Engineer: A phenylalanine on one strand of this target, a bacterial DNA-binding protein, meets both CDR1 and CDR3 of our nanobody.

The target sequence is MVLTDKNNVIEALSALAEREKIPSATFFGIGFAGVATFGFYDFDDKVFIPKTYNNMELASLTGSIAWQNGKPSIHAHGTTTGADYVASGGHILDLEVGTGSIEITILRHEQKLERKIDPAIQANVLQVR

The starting binder is QVKLEESGGGLVQAGGSLRLSCAASGSLFRFYNMGWFRQAPGKEREFVADIGLGGRLTYYADSVKGRFTIYRDNYKNTVYLQMNSLKPEDTAVYYCNAQDSSGFVSYWGQGTQVTVSS

Structure prediction before any mutation:
């Protein structure tokens, strides 16, 4: 999958999962991000601390497609670098293509996978088996 | 913390309409999928509707398709549920929910009662 022209990566992956009825997948990508917002989770305040970068190389994108409550669940992490070559990254809250492109390779799996909140650890956990 | 506050519930006759609102505190509203769930007495909480970050992708439970419409206003940090052609079986407490795309974080409102009389 190749995205251009301000396409939103999370929306594109969600739409693809719905259209193609993807049971689960692993994906990875590279390219150029117009907007990348990462979130660091503050366990004390129970909120993401966001950081937004504009016009950055997308040095890595990795993640999985699963299902939760009948809709796609897209879990993505990534790394951006700028003109100073300093890398920043983490959990992706939002990712948008700018002037360039983002190439995403998607490895479809046959088993439908779901995500579910594990009450013991208070986190959304991919359910395998 | 993200706080969610529902409003717009009440008593309505079958065939009537209500609009639920959910206002979110905090600057992170635009990064969350927003949704509505409901719980009738003695039943488990069930999914009603969900709307993605940009407001372009919507999802509905089969029982409400064609009758309910979800939409969001990222300027006002508010998500809405327009409920038309209400039925007695729509009677429930309706909860607002906010989740990131992975579902890692999930926030719930306190709920608003909707009662549909026959």
């Amino acid at each position: 999958m190749v995205l251009t022209d301000k396409n939103n990566v999370i929306e594109a992956l969600s739409a693809l999962a719905e259209r193609e009825k993807i049971p689960s997948a692993t994906f990875f990508g590279i390219g150029f991000a117009g907007v990348a917002t990462f979130g660091f989770y503050d366990f004390d305040d129970k909120v993401f601390i966001p950081k937004t970068y504009n016009n950055m190389e997308l040095a890595s994108l990795t993640g999985s497609i699963a299902w939760q409550n009948g809709k796609p669940s897209i879990h993505a992490h990534g790394t951006t670098t700028g003109a100073d070559y300093v890398a920043s990254g983490g959990h992706i809250l939002d990712l948008e293509v700018g002037t360039g492109s983002i190439e995403i390779t998607i490895l479809r799996h046959e088993q439908k996978l779901e995500r579910k909140i594990d009450p013991a650890i208070q986190a959304n956990v991919l359910q395998v088996r | 913390q993200v706080k969610l506050e529902e409003s717009g519930g009440g008593l309505v006759q079958a065939g009537g309409s209500l609009r639920l609102s959910c206002a979110a505190s905090g600057s992170l509203f635009r990064f969350y999928n927003m949704g509505w769930f409901r719980q009738a007495p003695g039943k488990e909480r069930e999914f009603v509707a969900d709307i993605g970050l940009g407001g372009r992708l919507t999802y509905y439970a089969d029982s409400v398709k064609g009758r309910f419409t979800i939409y969001r206003d990222n300027y006002k940090n508010t998500v809405y549920l327009q409920m038309n052609s209400l039925k007695p079986e729509d009677t429930a407490v309706y909860y607002c929910n906010a989740q990131d795309s992975s579902g890692f974080v999930s926030y719930w409102g306190q709920g608003t009662q909707v009662t549909v009389s026959s």

Analyst: That is target F48, numbering sequentially along each chain rather than by an antibody scheme. All structures and binding changes here are computed predictions, not observations.

Engineer: The first trial is S101->E/S102->G/Y107->K, in the binder's CDR3. Both serines hydrogen-bond to target I74, S102 also contacts S73, H75 and N124, and Y107 bonds to the target's K46 backbone. Tighter or looser?

Analyst: Looser, by prediction, so the start remains the working design. The variant cannot be placed reliably. Glutamate may fit poorly where serine bonds to the target backbone, but no change is isolated.

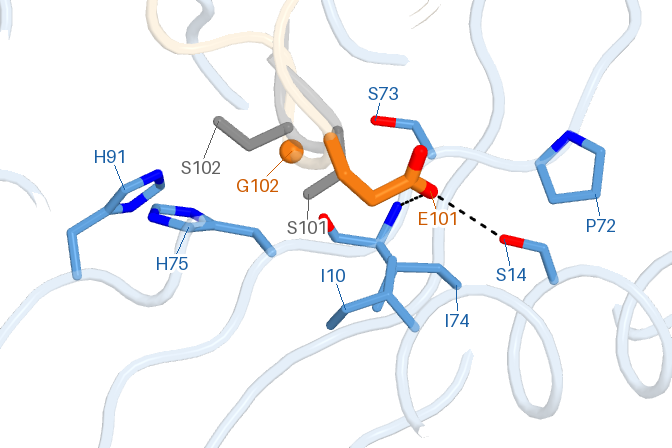
S101->E/S102->G near target S73, I74 and H75, with old side chains gray, new ones orange and target residues blue. These views use one predicted model apiece and draw its polar contacts as dashes; the description keeps to bonds found in a majority of the models.

Engineer: In CDR3, D100 rests against target F48 and hydrogen-bonds to H91. Does D100->L make the association less stable?

Analyst: Yes, the modelled association is less stable, and its geometry is uncertain. Leucine cannot replace the bond to H91, which suggests that hydrophobic contact alone is insufficient here.

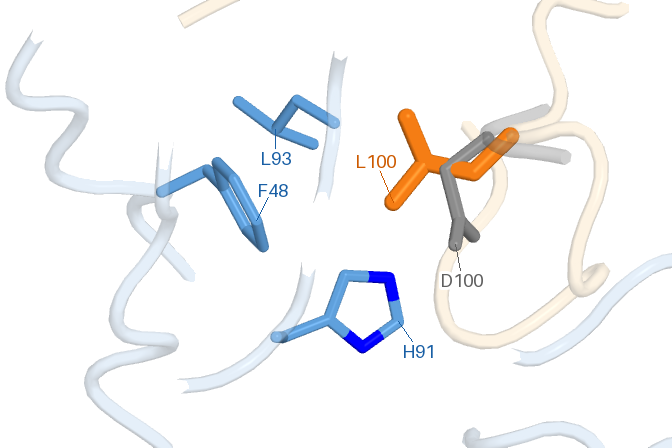
D100->L beside target F48, H91 and L93.

Engineer: F31 in CDR1 lies against target T37, L93 and D94, while L53 in CDR2 only grazes the latter two. After F31->Y/L53->H, how well does it bind?

Analyst: Probably better, the prediction says, and this becomes the working design. Y31 keeps the same neighbours, while H53 reaches target I10 and E11 and hydrogen-bonds to D94. Histidine offers that carboxylate a donor, which may explain the gain, though neither change is tested alone.

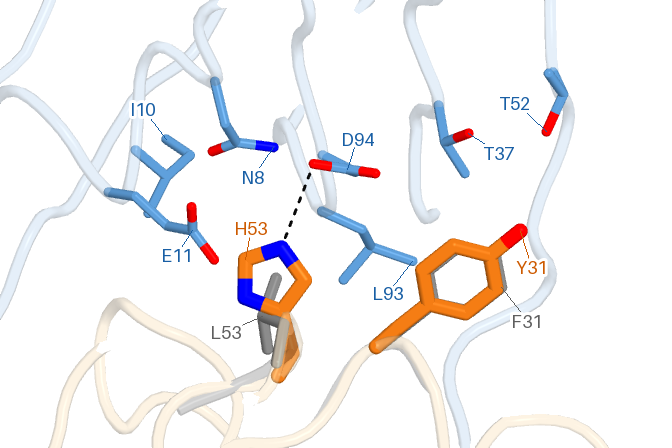
F31->Y/L53->H among target I10, E11, T37, L93 and D94.

Engineer: Y32 in CDR1 brushes target F48, and Q99 in CDR3 skims target Q68, N69 and K71. If I order Y32->L/Q99->E, should I expect better or worse binding?

Analyst: Neither; predicted binding is about the same, so the working design stands. L32 has no lasting contact and E99 just reaches target N69. Both positions appear peripheral.

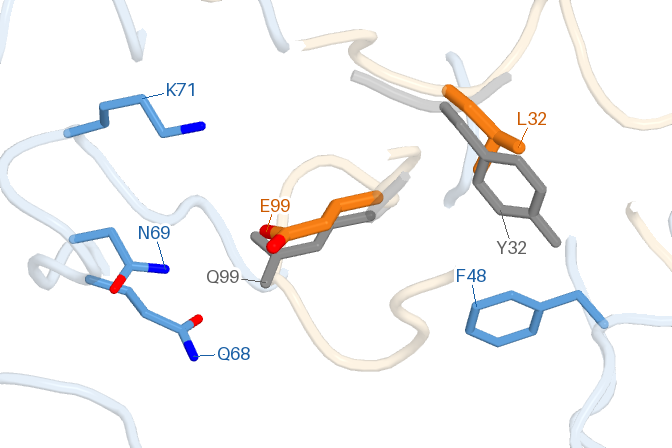
Y32->L/Q99->E near target F48, Q68, N69 and K71.

Engineer: Y107->L removes the CDR3 hydrogen bond to the target's K46 backbone. Does that weaken or strengthen binding?

Analyst: Computed binding holds steady, and the change is not kept. L107 grazes target K46 and V47. Elsewhere, binder Y31 gains target P50, while binder L28 loses F48 and G54 loses its bond to target E11. The tyrosine's bond seems dispensable.

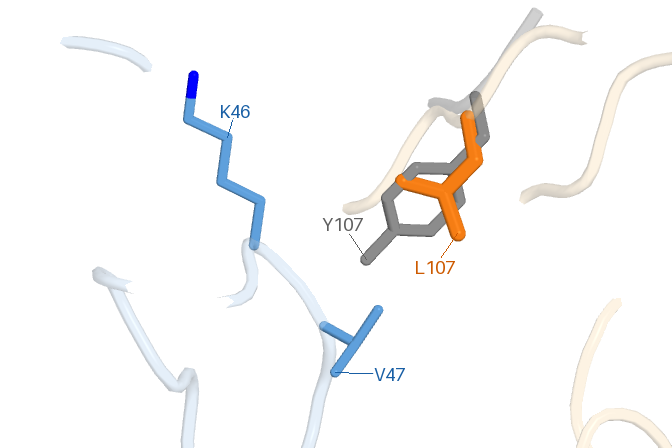
Y107->L beside target K46 and V47.

Engineer: Y59 in CDR2 sits against target E18, K71 and P72. Is Y59->Q tighter or looser than the working design?

Analyst: It is predicted to be looser. Q59 hydrogen-bonds to E18 but leaves K71 and P72. Binder F104 gains target N124, while Y31 loses target L93 and binder R56 loses its salt bridge to E11. A broad ring probably spans the target's helix and strand better than a flexible amide.

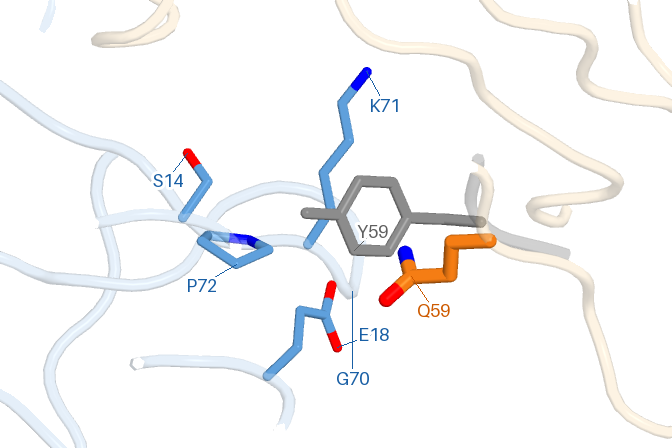
Y59->Q near target E18, K71 and P72.

Engineer: F104 in CDR3 nestles among target Y41, F48 and A123. Does F104->Y destabilize the association?

Analyst: No, modelled stability is about the same, and F104 stays. Tyrosine keeps those contacts and adds target N124. The shared ring presumably does the work in this aromatic patch, with the hydroxyl merely tolerated.

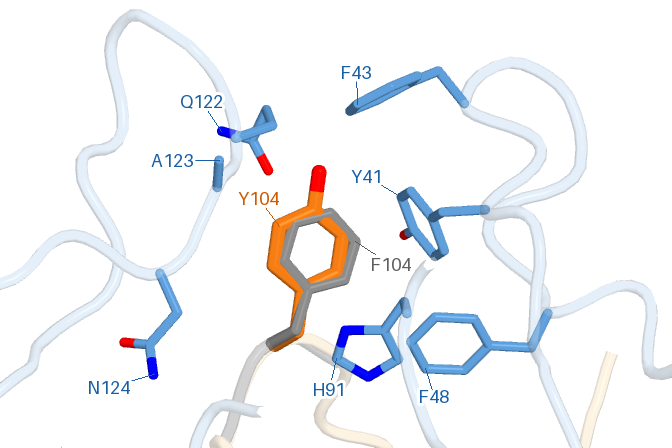
F104->Y among target Y41, F48, A123 and N124.

Engineer: Its neighbour G103 lightly touches target Q68, S73, I117 and N124. How well does the binder do after G103->W?

Analyst: Probably far less well, and the prediction gives no dependable bound arrangement. Glycine takes little space and permits unusual backbone angles, so tryptophan may crowd the target or distort the loop.

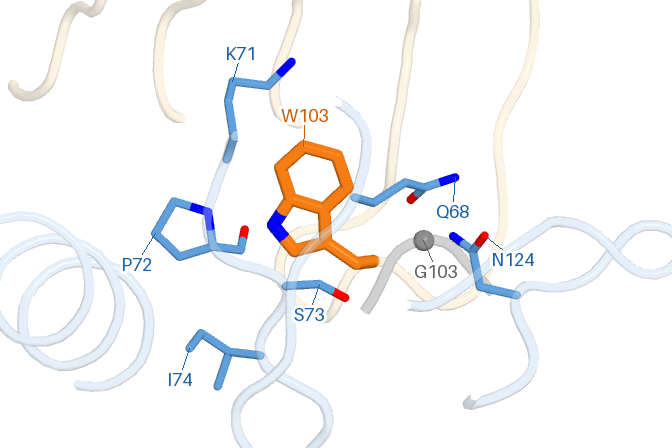
G103->W near target Q68, S73 and N124.

Engineer: I'm weighing an order for S102->H/F104->Y. S102 bonds through its backbone to target S73, I74 and N124 and touches H75; F104 meets target Y41, F48 and A123. Better or worse?

Analyst: Worse; expected binding drops, and the new contacts are unresolved. Since F104->Y alone is neutral, histidine is the likely cause, perhaps too bulky where the loop runs against the target strand.

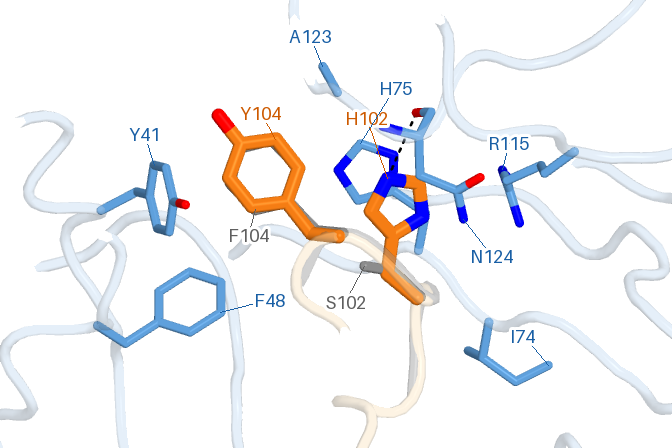
S102->H/F104->Y near target Y41, F48, I74 and H75.

Engineer: Y32->K/Y59->D replaces one tyrosine at the edge of target F48 and another against target E18, K71 and P72. Does binding weaken or strengthen?

Analyst: It weakens greatly in the prediction, leaving no trustworthy placement. Aspartate removes the ring at 59 and could repel E18, although the lysine may contribute too.

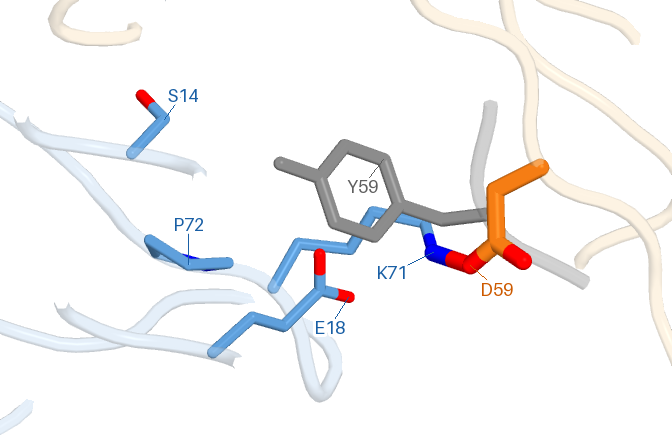
Y59->D near target S14, E18, K71 and P72.

Engineer: N33 in CDR1 and G52 in CDR2 have no steady contacts, while L57 in CDR2 leans on E11 and A15 of the target helix. Is N33->D/G52->L/L57->V tighter or looser?

Analyst: Tighter, as modelled, and it becomes the working design. L52 and V57 both press against target E11, and the backbones of binder G55 and V57 bond to it, though R56 loses its salt bridge. Binder H53 adds contact with target D94 and a bond to the L93 backbone. CDR2 seems to fit more closely around E11. D33 still has no steady partner, and the credit cannot be divided.

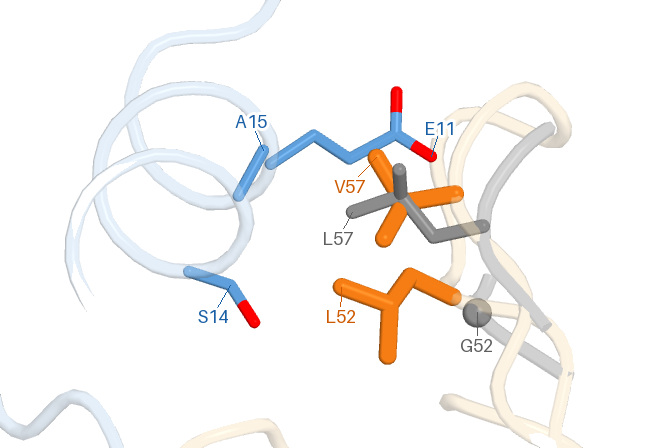
G52->L/L57->V beside target E11, S14 and A15.

Engineer: What about S102->G alone, where the serine contacts target S73, I74, H75 and N124? Is the association less stable?

Analyst: No, the computed association becomes more stable, and the change is carried forward. G102 keeps the backbone bonds to I74 and N124 but loses S73 and H75. The contacts do not explain the gain; glycine may relieve strain in the loop. This also suggests that the first trial's loss comes from its other changes.

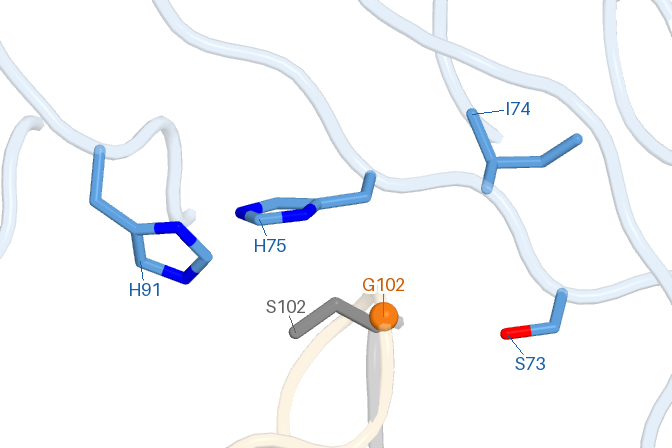
S102->G beside target S73, I74 and H75.

Engineer: L28 in CDR1 covers target F48 and P50, S101 bonds to the target's I74 backbone, and G103 grazes target N124. After L28->F/S101->E/G103->N, how well does it bind?

Analyst: Much less well, by prediction, with no reliable picture of the complex. Every replacement is larger, so crowding is plausible. S101->E recurs from the first trial, making it a suspect, but it is not isolated.

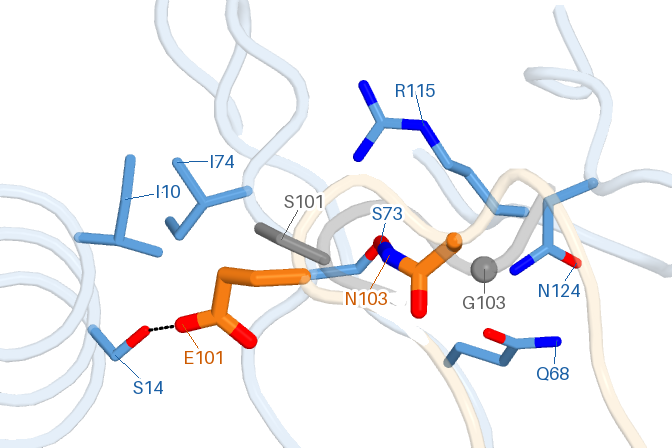
S101->E/G103->N near target S73, I74 and N124.

Engineer: Suppose I order Y31->F/Y59->H/F104->N. On the target, Y31 touches T37, L93 and D94; Y59 now bonds to S14 besides touching E18, K71 and P72; and F104 meets Y41, F43, F48 and A123. Better or worse?

Analyst: Worse; predicted binding drops. F31 keeps its contacts. H59 bonds to E18 and touches K71 but loses S14 and P72, and N104 only skims target H75, H91, Q122 and N124. Lost packing at 59 and 104 is the likeliest explanation.

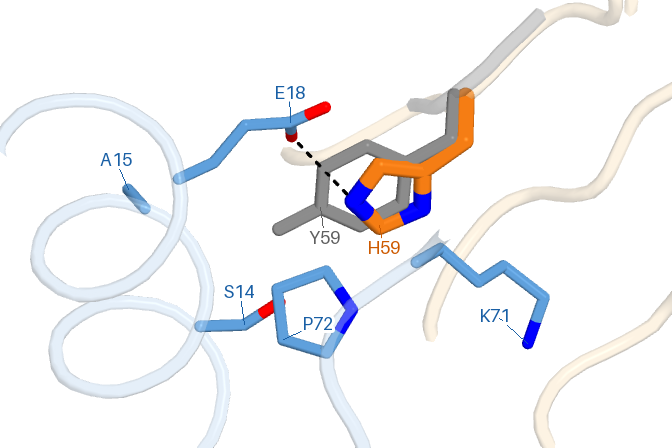
Y59->H near target S14, E18, K71 and P72.

Engineer: D50 in CDR2 forms a salt bridge with target K71, G103 lies near target N124, and F104 occupies the aromatic patch. Does D50->G/G103->A/F104->M weaken or strengthen binding?

Analyst: Modelled binding weakens sharply. G50 loses K71. A103 and M104 make backbone bonds to N124, and M104 contacts target Y41, F48 and H91. Binder V57, Y59 and S101 lose bonds to target E11, S14 and I74, respectively. Losing the salt bridge or reshaping CDR3 may shift the whole binder.

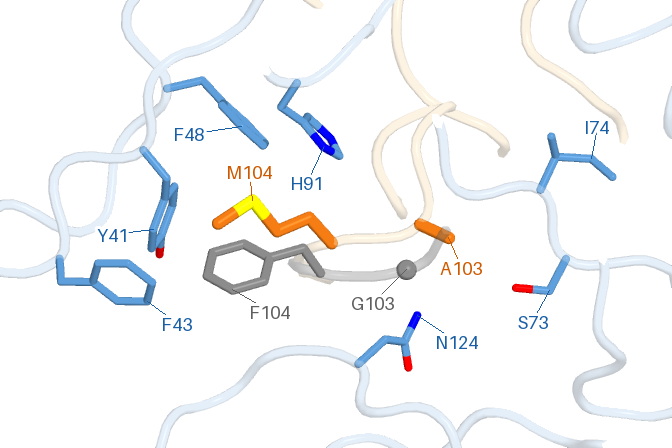
G103->A/F104->M among target Y41, F48, H91 and N124.

Engineer: Y31 rests on target T37, L93 and D94, the G55 backbone in CDR2 bonds to target E11, and S101 bonds to target I74. Is Y31->V/G55->W/S101->Y tighter or looser?

Analyst: Far looser, as computed, and its placement is too uncertain to read contacts. Large rings may disrupt the close approach at 55 and 101, while valine offers less surface at 31. Any of these could contribute.

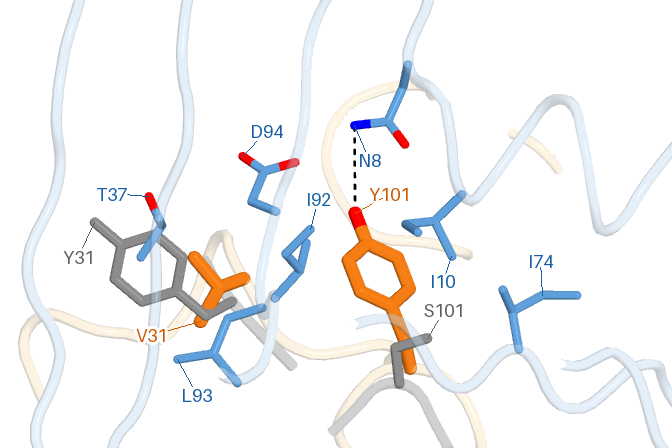
Y31->V/S101->Y near target T37, I74, L93 and D94.

Engineer: Which design comes out best overall?

Analyst: The one carrying F31->Y/N33->D/G52->L/L53->H/L57->V/S102->G. It is predicted to bind far better than the start, with moderate confidence in its interface.

Its sequence is QVKLEESGGGLVQAGGSLRLSCAASGSLFRYYDMGWFRQAPGKEREFVADILHGGRVTYYADSVKGRFTIYRDNYKNTVYLQMNSLKPEDTAVYYCNAQDSGGFVSYWGQGTQVTVSS

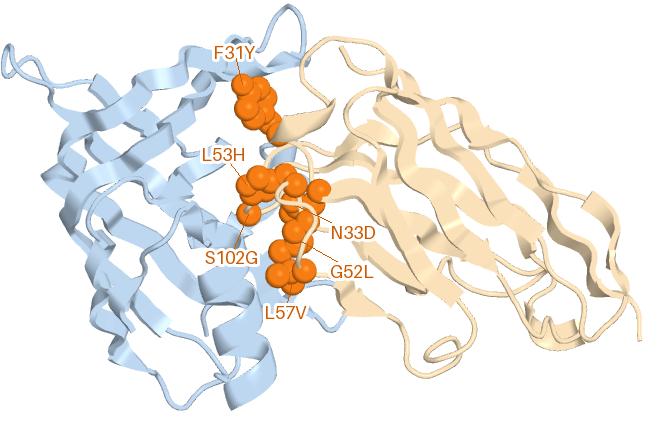
The whole final complex, with the target pale blue, the binder pale orange and side chains that differ from the start as orange spheres.

Engineer: So what does this target want from a binder?

Analyst: The predictions favor hydrophobic cover around target F48, supplied by binder L28, V105 and an aromatic ring at 104, with D100 bonding to target H91. Along target I74 and N124, they favor a slim CDR3 with serine at 101 and glycines at 102 and 103.

In CDR2, they favor backbone bonds to target E11 with L52 and V57 alongside, H53 bonding to target D94, and D50 pairing with target K71, although that evidence comes from combined changes. Tyrosine at 59 spans the target's helix and strand, and either phenylalanine or tyrosine at 31 covers target T37, L93 and D94.

Binder positions 32, 99 and 107 appear more tolerant. The predictions argue against bulk at 101 through 103, leucine in place of D100, and smaller polar replacements for the rings at 59 and 104.